Designing a minibinder against a radical SAM domain protein

Our target is a radical SAM domain protein from Planctomycetia, with this sequence: MSSIPSVVSPAMSTNSPAWARVARIVPRTRAEGPGLRFALWFQGCPFRCPGCCNPEMLTFRGGQLLSFEYVSDQLHQAAAPGDLEGITLLGGEPFAHAGPAADLAKLARDLGLTVMVFTGFTLEDLRDSFPSHPDRARLLAYVDLLVDGPYNRTCPEPPPPLGRRWIGSTNQRVHAFRGHPDVAADPRWREPNTLELRLDSHALTINGFPAPSAVGLWKRPTRSVKHE

We start from this 90-residue minibinder: MIELSKKERKKLKKLVKKVKENPDSEELIDELIEFVFELAKRYFKEEFGIELEELELGEDPPIRIIVDDIVLKLYKDNGKHRVEADIKKD

Predicted starting complex, target first:
Amino acid sequence: MSSIPSVVSPAMSTNSPAWARVARIVPRTRAEGPGLRFALWFQGCPFRCPGCCNPEMLTFRGGQLLSFEYVSDQLHQAAAPGDLEGITLLGGEPFAHAGPAADLAKLARDLGLTVMVFTGFTLEDLRDSFPSHPDRARLLAYVDLLVDGPYNRTCPEPPPPLGRRWIGSTNQRVHAFRGHPDVAADPRWREPNTLELRLDSHALTINGFPAPSAVGLWKRPTRSVKHE
Amino acid sequence: MIELSKKERKKLKKLVKKVKENPDSEELIDELIEFVFELAKRYFKEEFGIELEELELGEDPPIRIIVDDIVLKLYKDNGKHRVEADIKKD
């Protein structure tokens, strides 16, 4: 780990080697797992689930090639106020980027943050792959919450409290590790989902559940909006 | 992520100032919501190839719009769309 902190632009920094292709970062969101989270979406997925909620993240050629120093700085800045609960790794497929994902997960744990990961693999298939993919074993060792299984559009998760918050389809499972509370133990899993639209002076970012691509499936309402 | 044009950034800055100065103005809050939703329409077209004619406002799930220190919560209550505004925090 470099002893010299830097203000790092994306992958064009001359002092920082490329680390991973990243589709999106939302440094402080309440819409991607329990509490306030640093959410990072990796670019690239080996799966082609019908109705995938992040189709733009499937190609390994997209996104932005970032240095670990840049992403580390972003996490440190997000954590500085002291109210960040954890990180959430999504995408693409985080276990297709297991080395880089483990680097960030280790940093999160060093900062006292929990680690949540969404994966299209099942836990069983991940474990079976450890002999040929030791970085996956390293990543999983840092994980507090794993959501496993491919998105299946034929069995969508009902809205909370009937279904689980942050979950796309009923086939997906939530595994708690390292003594972390499971779905039954944490009532936040039964609270309403949210969709966050974040607009700063330069850009609009959208994240949350249901996935942004699913929002366009709803009927369009009237224009009237009441201020309460 | 959709980047704002120079014209859009100027309009946003002016509109945010007006909302902060008139936090109870439903018209100004609606104007800010419409600004954000027009950007969201472009986002869906560019990122997903989805053409949205109008967006559903806060039906399911609730929507949080975060602009500077303005937080708007949009949701549906008894068949009616509602907006809660918090200009200072959260």

The site centres on the target's strands from N193 to I206, where L195, L197, L199, L204 and I206 offer a hydrophobic surface. The binder's first strand pairs with the backbone of L195, L197 and L199, its N-terminus pairs with H202 and L204, and its helices cover the nearby side chains. At the edges lie the target's P55 and E56 and its tail beyond P210.

Every structure and every effect on binding here comes from a computer model, not from measurement. Each trial alters binder residues in the best design so far, which we call the incumbent.

Trial 1. F35V+P61V+K80Y leaves predicted affinity about the same. In the binder's second helix, V35 gives up the phenylalanine's contact with target L199. In the first strand, V61 lies against target T194 and L195 instead of P210, and in the third, Y80 reaches target E228. The binder shifts, and the gains may simply offset the losses. We keep the starting design.

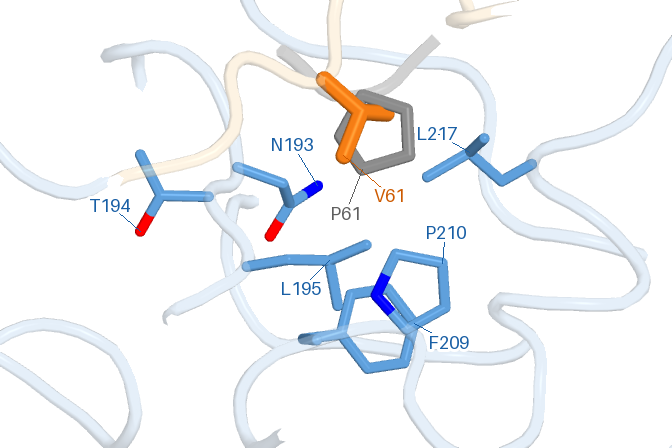
P61V beside target N193, T194, L195 and P210, with the old side chain gray, the new one orange and the target blue, as in all the close-ups. The close-ups each come from a single predicted structure, whose polar contacts are dashed; only those that persist from model to model count as bonds in the text.

Trial 2. I2L+F37M is predicted to diminish binding. Near the binder's N-terminus, L2 keeps the backbone hydrogen bond to target L204, but in the second helix M37 loses the aromatic ring's contact with target L197. The pose moves, and binder F48 leaves target P55 and S213. Poorer cover of L197 is a plausible cause, though the changes are not tested separately.

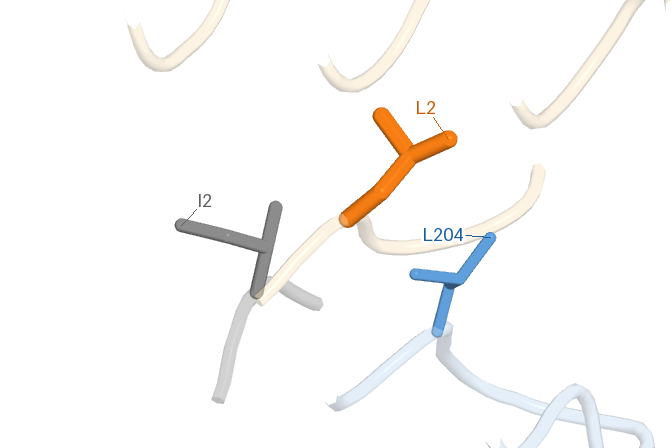
I2L next to target L204.

Trial 3. With E47Q, predicted affinity is lower. Binder E47, in the second helix, sits close to target E56, so we might expect a neutral amide to relieve repulsion. Yet Q47 finds no lasting partner. Elsewhere, binder P61 leaves target P210 while binder L39 gains target L204. These contacts do not explain the decline.

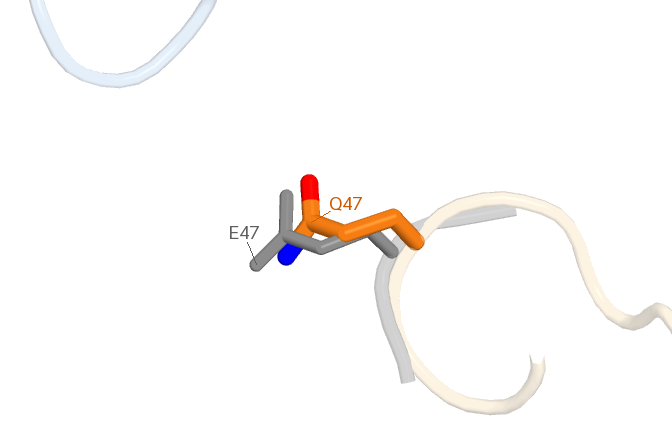
E47Q with the old binder laid onto the new pose and no target residue near enough to draw.

Trial 4. The calculation disfavors E47N+H81S. Again the like-charge pairing with target E56 disappears with nothing in its place, and the small S81, in the third strand, loses the histidine's contact with target P221. The binder shifts, taking its F48 off target P55 and S213. Neither amide at 47 has helped, which suggests that removing this charge is not enough.

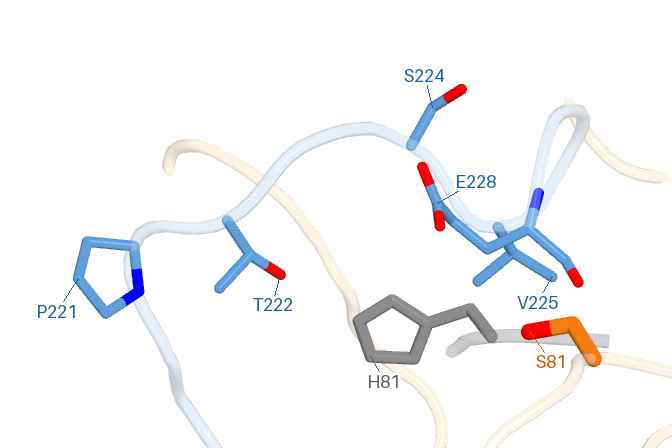
H81S near target P221, T222 and S224.

Trial 5. V36N is predicted to destabilize the complex severely. The valine, in the second helix, rests against target L197, whereas the asparagine only grazes target L199 and L204. This single change puts a polar amide among leucines, whose side chains offer no hydrogen bonds. The likely cost is both lost packing and an unsatisfied polar group.

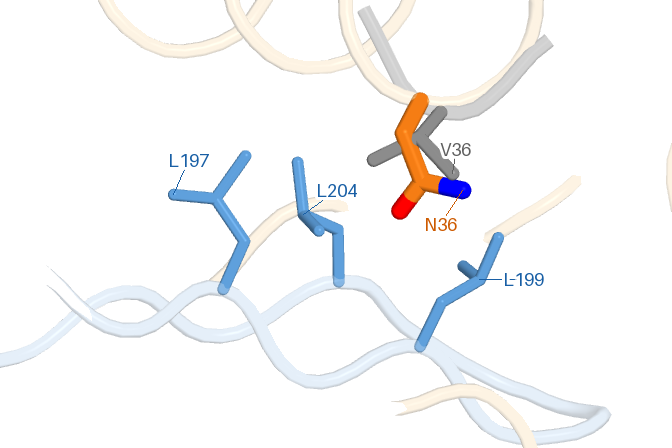
V36N among target L197, L199 and L204.

Trial 6. L55K is predicted to boost binding. In the loop after the binder's second helix, the leucine only brushes target R220. The lysine lies against target G216 and makes a backbone hydrogen bond with K219, while binder F44 gains target I206. No salt bridge appears, so the benefit may come from how the loop settles against the target's tail. This design becomes the incumbent.

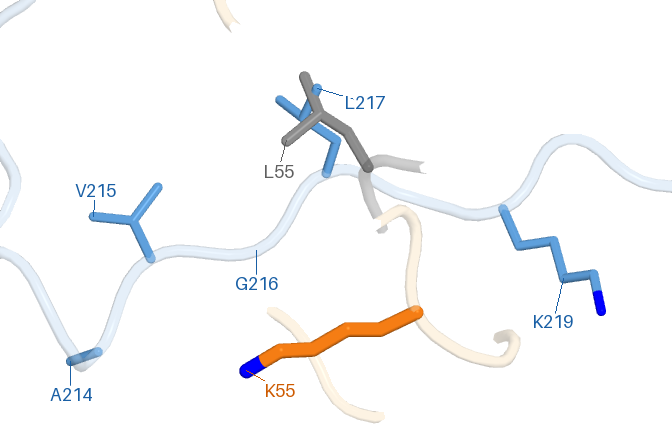
L55K near target G216, L217 and K219, with the old binder laid onto the new pose.

Trial 7. M1G+D90Q is predicted to bind more weakly. The binder's first methionine covers target A203 and T205, and glycine, with no side chain, hardly meets L204 and T205. At the other end of the binder, neither D90 nor Q90 holds a steady contact. The lost N-terminal packing is the more visible explanation, though both changes could contribute.

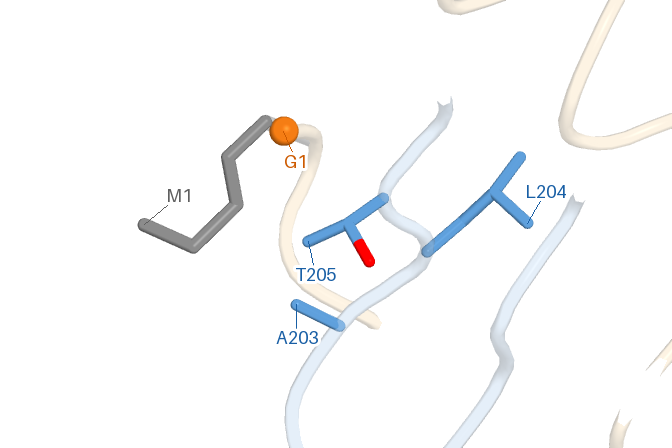
M1G beside target A203, L204 and T205.

Trial 8. Predicted affinity is lower for F35M+L52Y+I66M. Binder M35 loses the contact with target L199. In the loop, Y52 trades target V215 for G216 and K219, with a hydrogen bond to the G216 backbone. In the first strand, M66 keeps the pairing with target L197 and L199 and adds contact with E196. New contacts, then, do not guarantee a better design, and we cannot assign the loss to any one change.

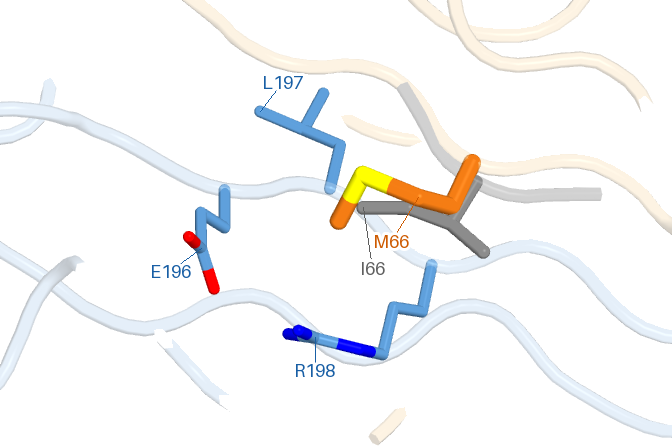
I66M against target E196, L197 and R198.

Trial 9. I2S+A40Y is disfavored by the calculation. Binder S2 keeps the backbone bond to target L204 but loses the isoleucine's packing there. In the second helix, Y40 presses against target L197, L204 and I206, which alanine scarcely reaches, while binder F44 moves from I206 to S213. The tyrosine may crowd its neighbour, or the loss at position 2 may outweigh its gains.

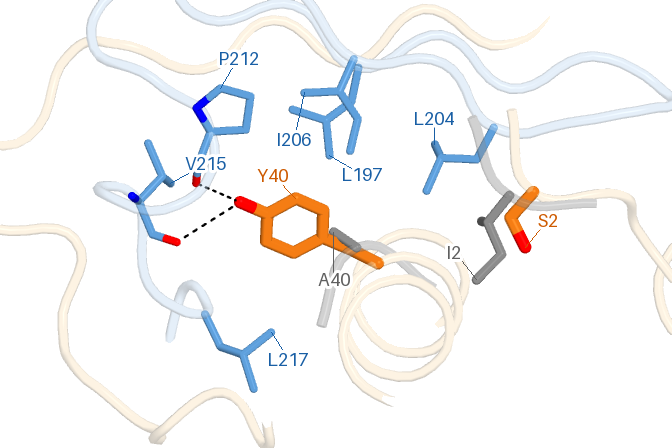
A40Y and I2S with target L197, L204 and I206.

Trial 10. E3I+P62N+I66L is predicted to stabilize the complex. Binder I3, like the glutamate, only skims target H202 and A203. In the first strand, L66 keeps its backbone pairing and adds target E196. N62 gives up the proline's contact with target P192 but extends the pairing from L195 to N193, and binder D60 now bonds to N193 and touches P159. Proline has no backbone NH, so replacing it plausibly lets the strands pair further, although no variant isolates this. All three changes enter the incumbent.

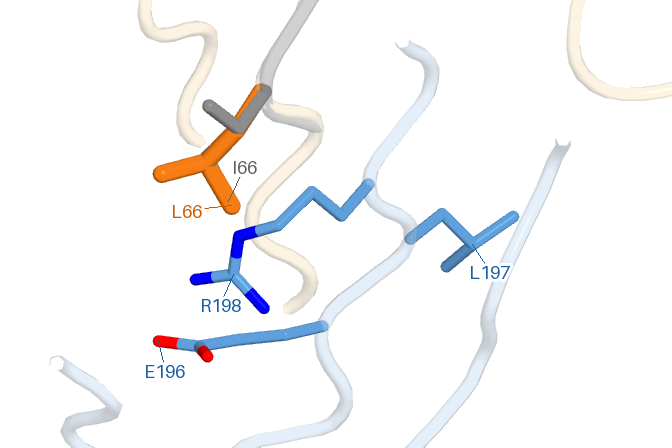
I66L against target E196, L197 and R198.

Trial 11. I3L+E54Y+I63T is predicted to diminish binding sharply. Binder position 3 stays marginal, and in the loop Y54 loses the glutamate's faint contact with target L217 and K219. In the first strand, I63 packs against target W218, whereas T63 only grazes L195 and L197. The pose shifts, and binder E53 loses its backbone bond to target L217. A hydroxyl in these hydrophobic surroundings is a reasonable suspect, though it is not tested alone.

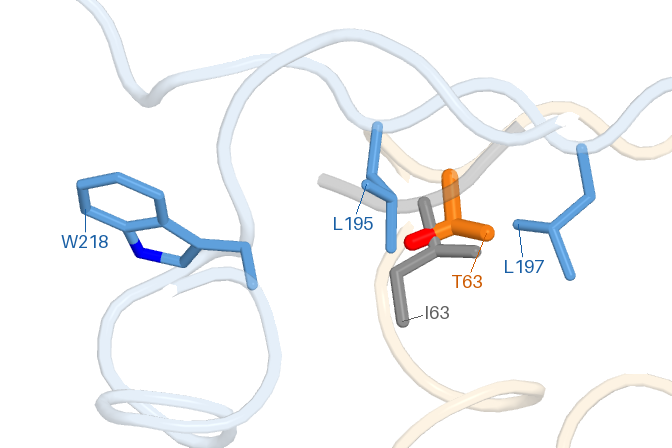
I63T near target L195, L197 and W218.

Trial 12. L74I makes no appreciable difference to predicted affinity. In the binder's second strand, the leucine has no steady target contact and the isoleucine just brushes target P221. A conservative swap at the margin seems to matter little, and the incumbent stays.

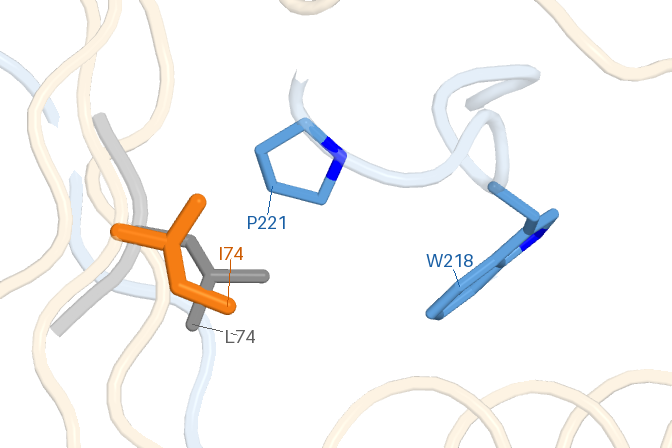
L74I near target W218 and P221.

Trial 13. E31A+E53Q is neither favored nor disfavored by the calculation. Binder position 31, in the second helix, has no lasting contact before or after. In the loop, Q53 keeps the glutamate's backbone bond to target L217, which needs no charged side chain. We carry neither change forward.

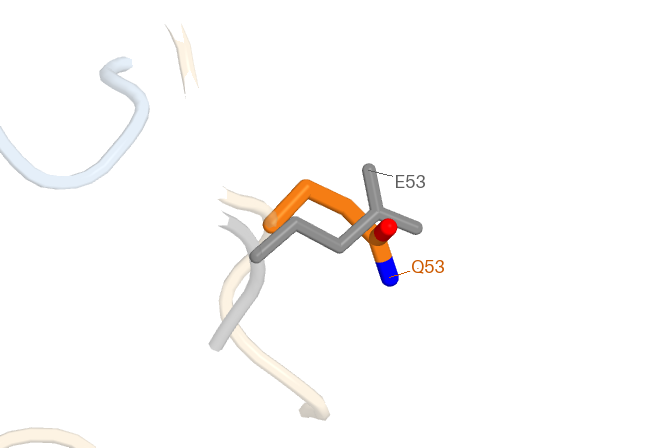
E53Q, with no target residue near enough to draw.

Trial 14. For F48K+P61F, predicted affinity is higher. At the end of the binder's second helix, F48 merely rests on target P55 and E56. K48 keeps that packing and adds a salt bridge with E56 and hydrogen bonds to N54 and the C53 backbone, so lysine appears well suited to this polar, acidic patch. In the first strand, F61 keeps target N193 and L195 but drops T194 and P210. Binder Y43 gains a bond to the target's I206 backbone, while binder F35 and F37 leave L199 and L197. The changes share the credit, and both join the incumbent.

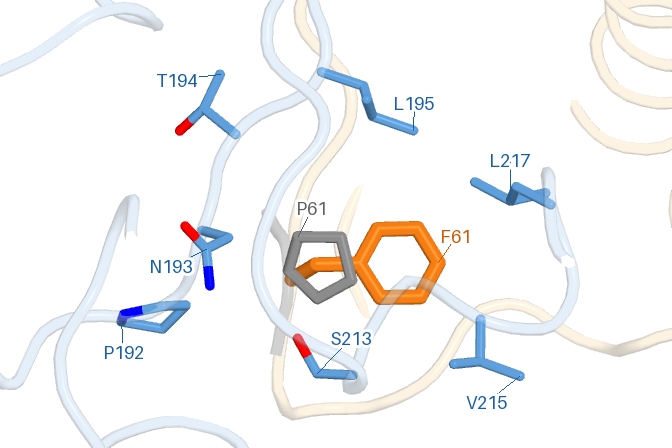
P61F beside target N193, L195 and L217.

Trial 15. I65R is predicted to bind far more weakly. The isoleucine, in the binder's first strand, only lightly touches target L197, and the arginine does little more with L197 and R198. Yet the pose shifts, and binder D60 loses target P159 and its backbone bond to N193. A long, charged side chain may disturb the strand's packing or be repelled by R198. Even a position with little direct contact can matter greatly.

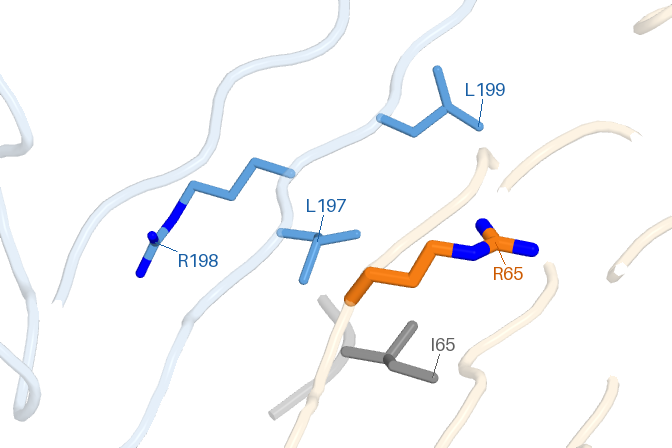
I65R near target L197, R198 and L199.

Trial 16. R9E+R64I leaves predicted binding essentially unchanged. In the first helix, binder E9 touches target H202 just as the arginine does. In the first strand, I64 loses the salt bridge with target E196, but also the like-charge approach to target R30, and it keeps T194 and the backbone bonds to L195 and L197. The electrostatic effects may cancel, so the salt bridge looks dispensable. The incumbent stays.

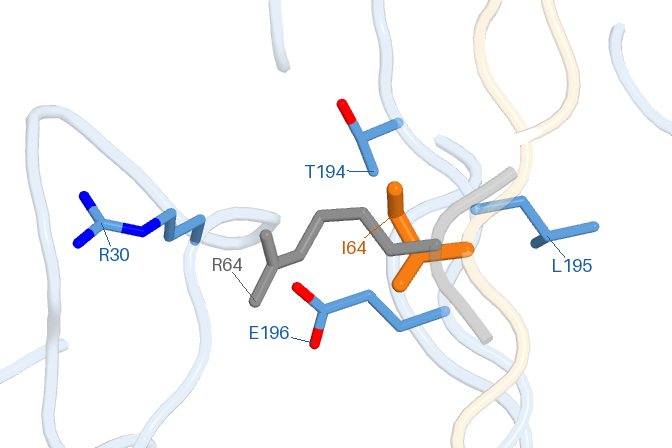
R64I among target R30, T194, L195 and E196.

Trial 17. F37A+K48F+R64T is predicted to destabilize the complex. Binder A37 touches target W218 where the phenylalanine touches L217. F48 retains only target P55, losing the lysine's salt bridge and hydrogen bonds. T64 keeps its backbone pairing but none of the arginine's side-chain contacts, and binder Y43 loses its bond to target I206. The result fits a useful role for K48, although the other changes may contribute.

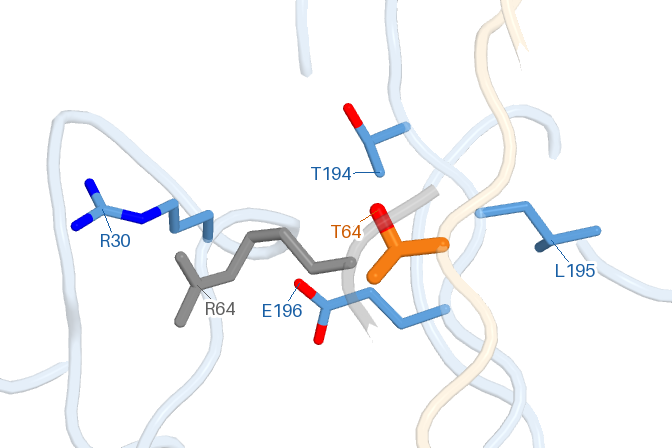
R64T among target R30, T194, L195 and E196.

The best design overall comes from trial 14 and carries E3I+F48K+L55K+P61F+P62N+I66L. Its interface is modelled with confidence, and its predicted affinity is far higher than at the start. Its sequence is: MIILSKKERKKLKKLVKKVKENPDSEELIDELIEFVFELAKRYFKEEKGIELEEKELGEDFNIRILVDDIVLKLYKDNGKHRVEADIKKD

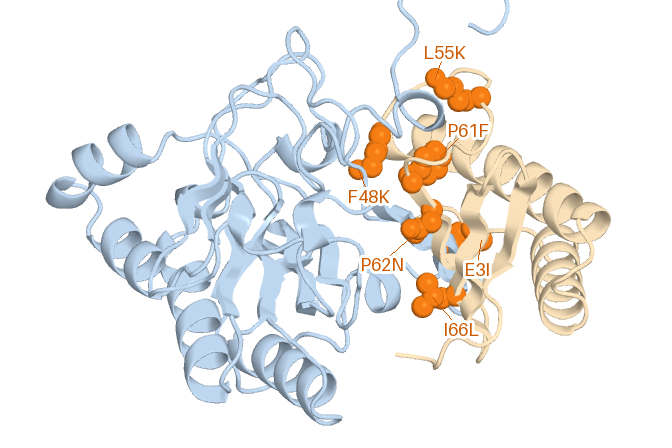
The final complex, with the target pale blue, the binder pale orange and the side chains that differ from the start as orange spheres.

What does this target want from a binder? The predictions favor backbone pairing along its strands: binder 60, 62, 64 and 66 with target N193, L195, L197 and L199, and binder 2 and 4 with target L204 and H202. Position 62 appears to benefit from a backbone NH, while 64 accepts arginine or isoleucine.

Over the target's leucines and I206, they favor hydrophobic binder side chains. The clearest cases are V36 and I65, with weaker evidence for M1, I2, F37 and I63, and the final model also uses L4, L39, Y43, F44, F61 and V67. At the edges, they favor lysine at binder 55, beside the target's tail, and probably at 48, facing target N54 and E56.

The changes to avoid, by these predictions, are polar or charged replacements like those at binder 36, 65 and probably 63, trimming the N-terminal side chains, and swapping binder E47 for an amide merely to remove an apparent repulsion.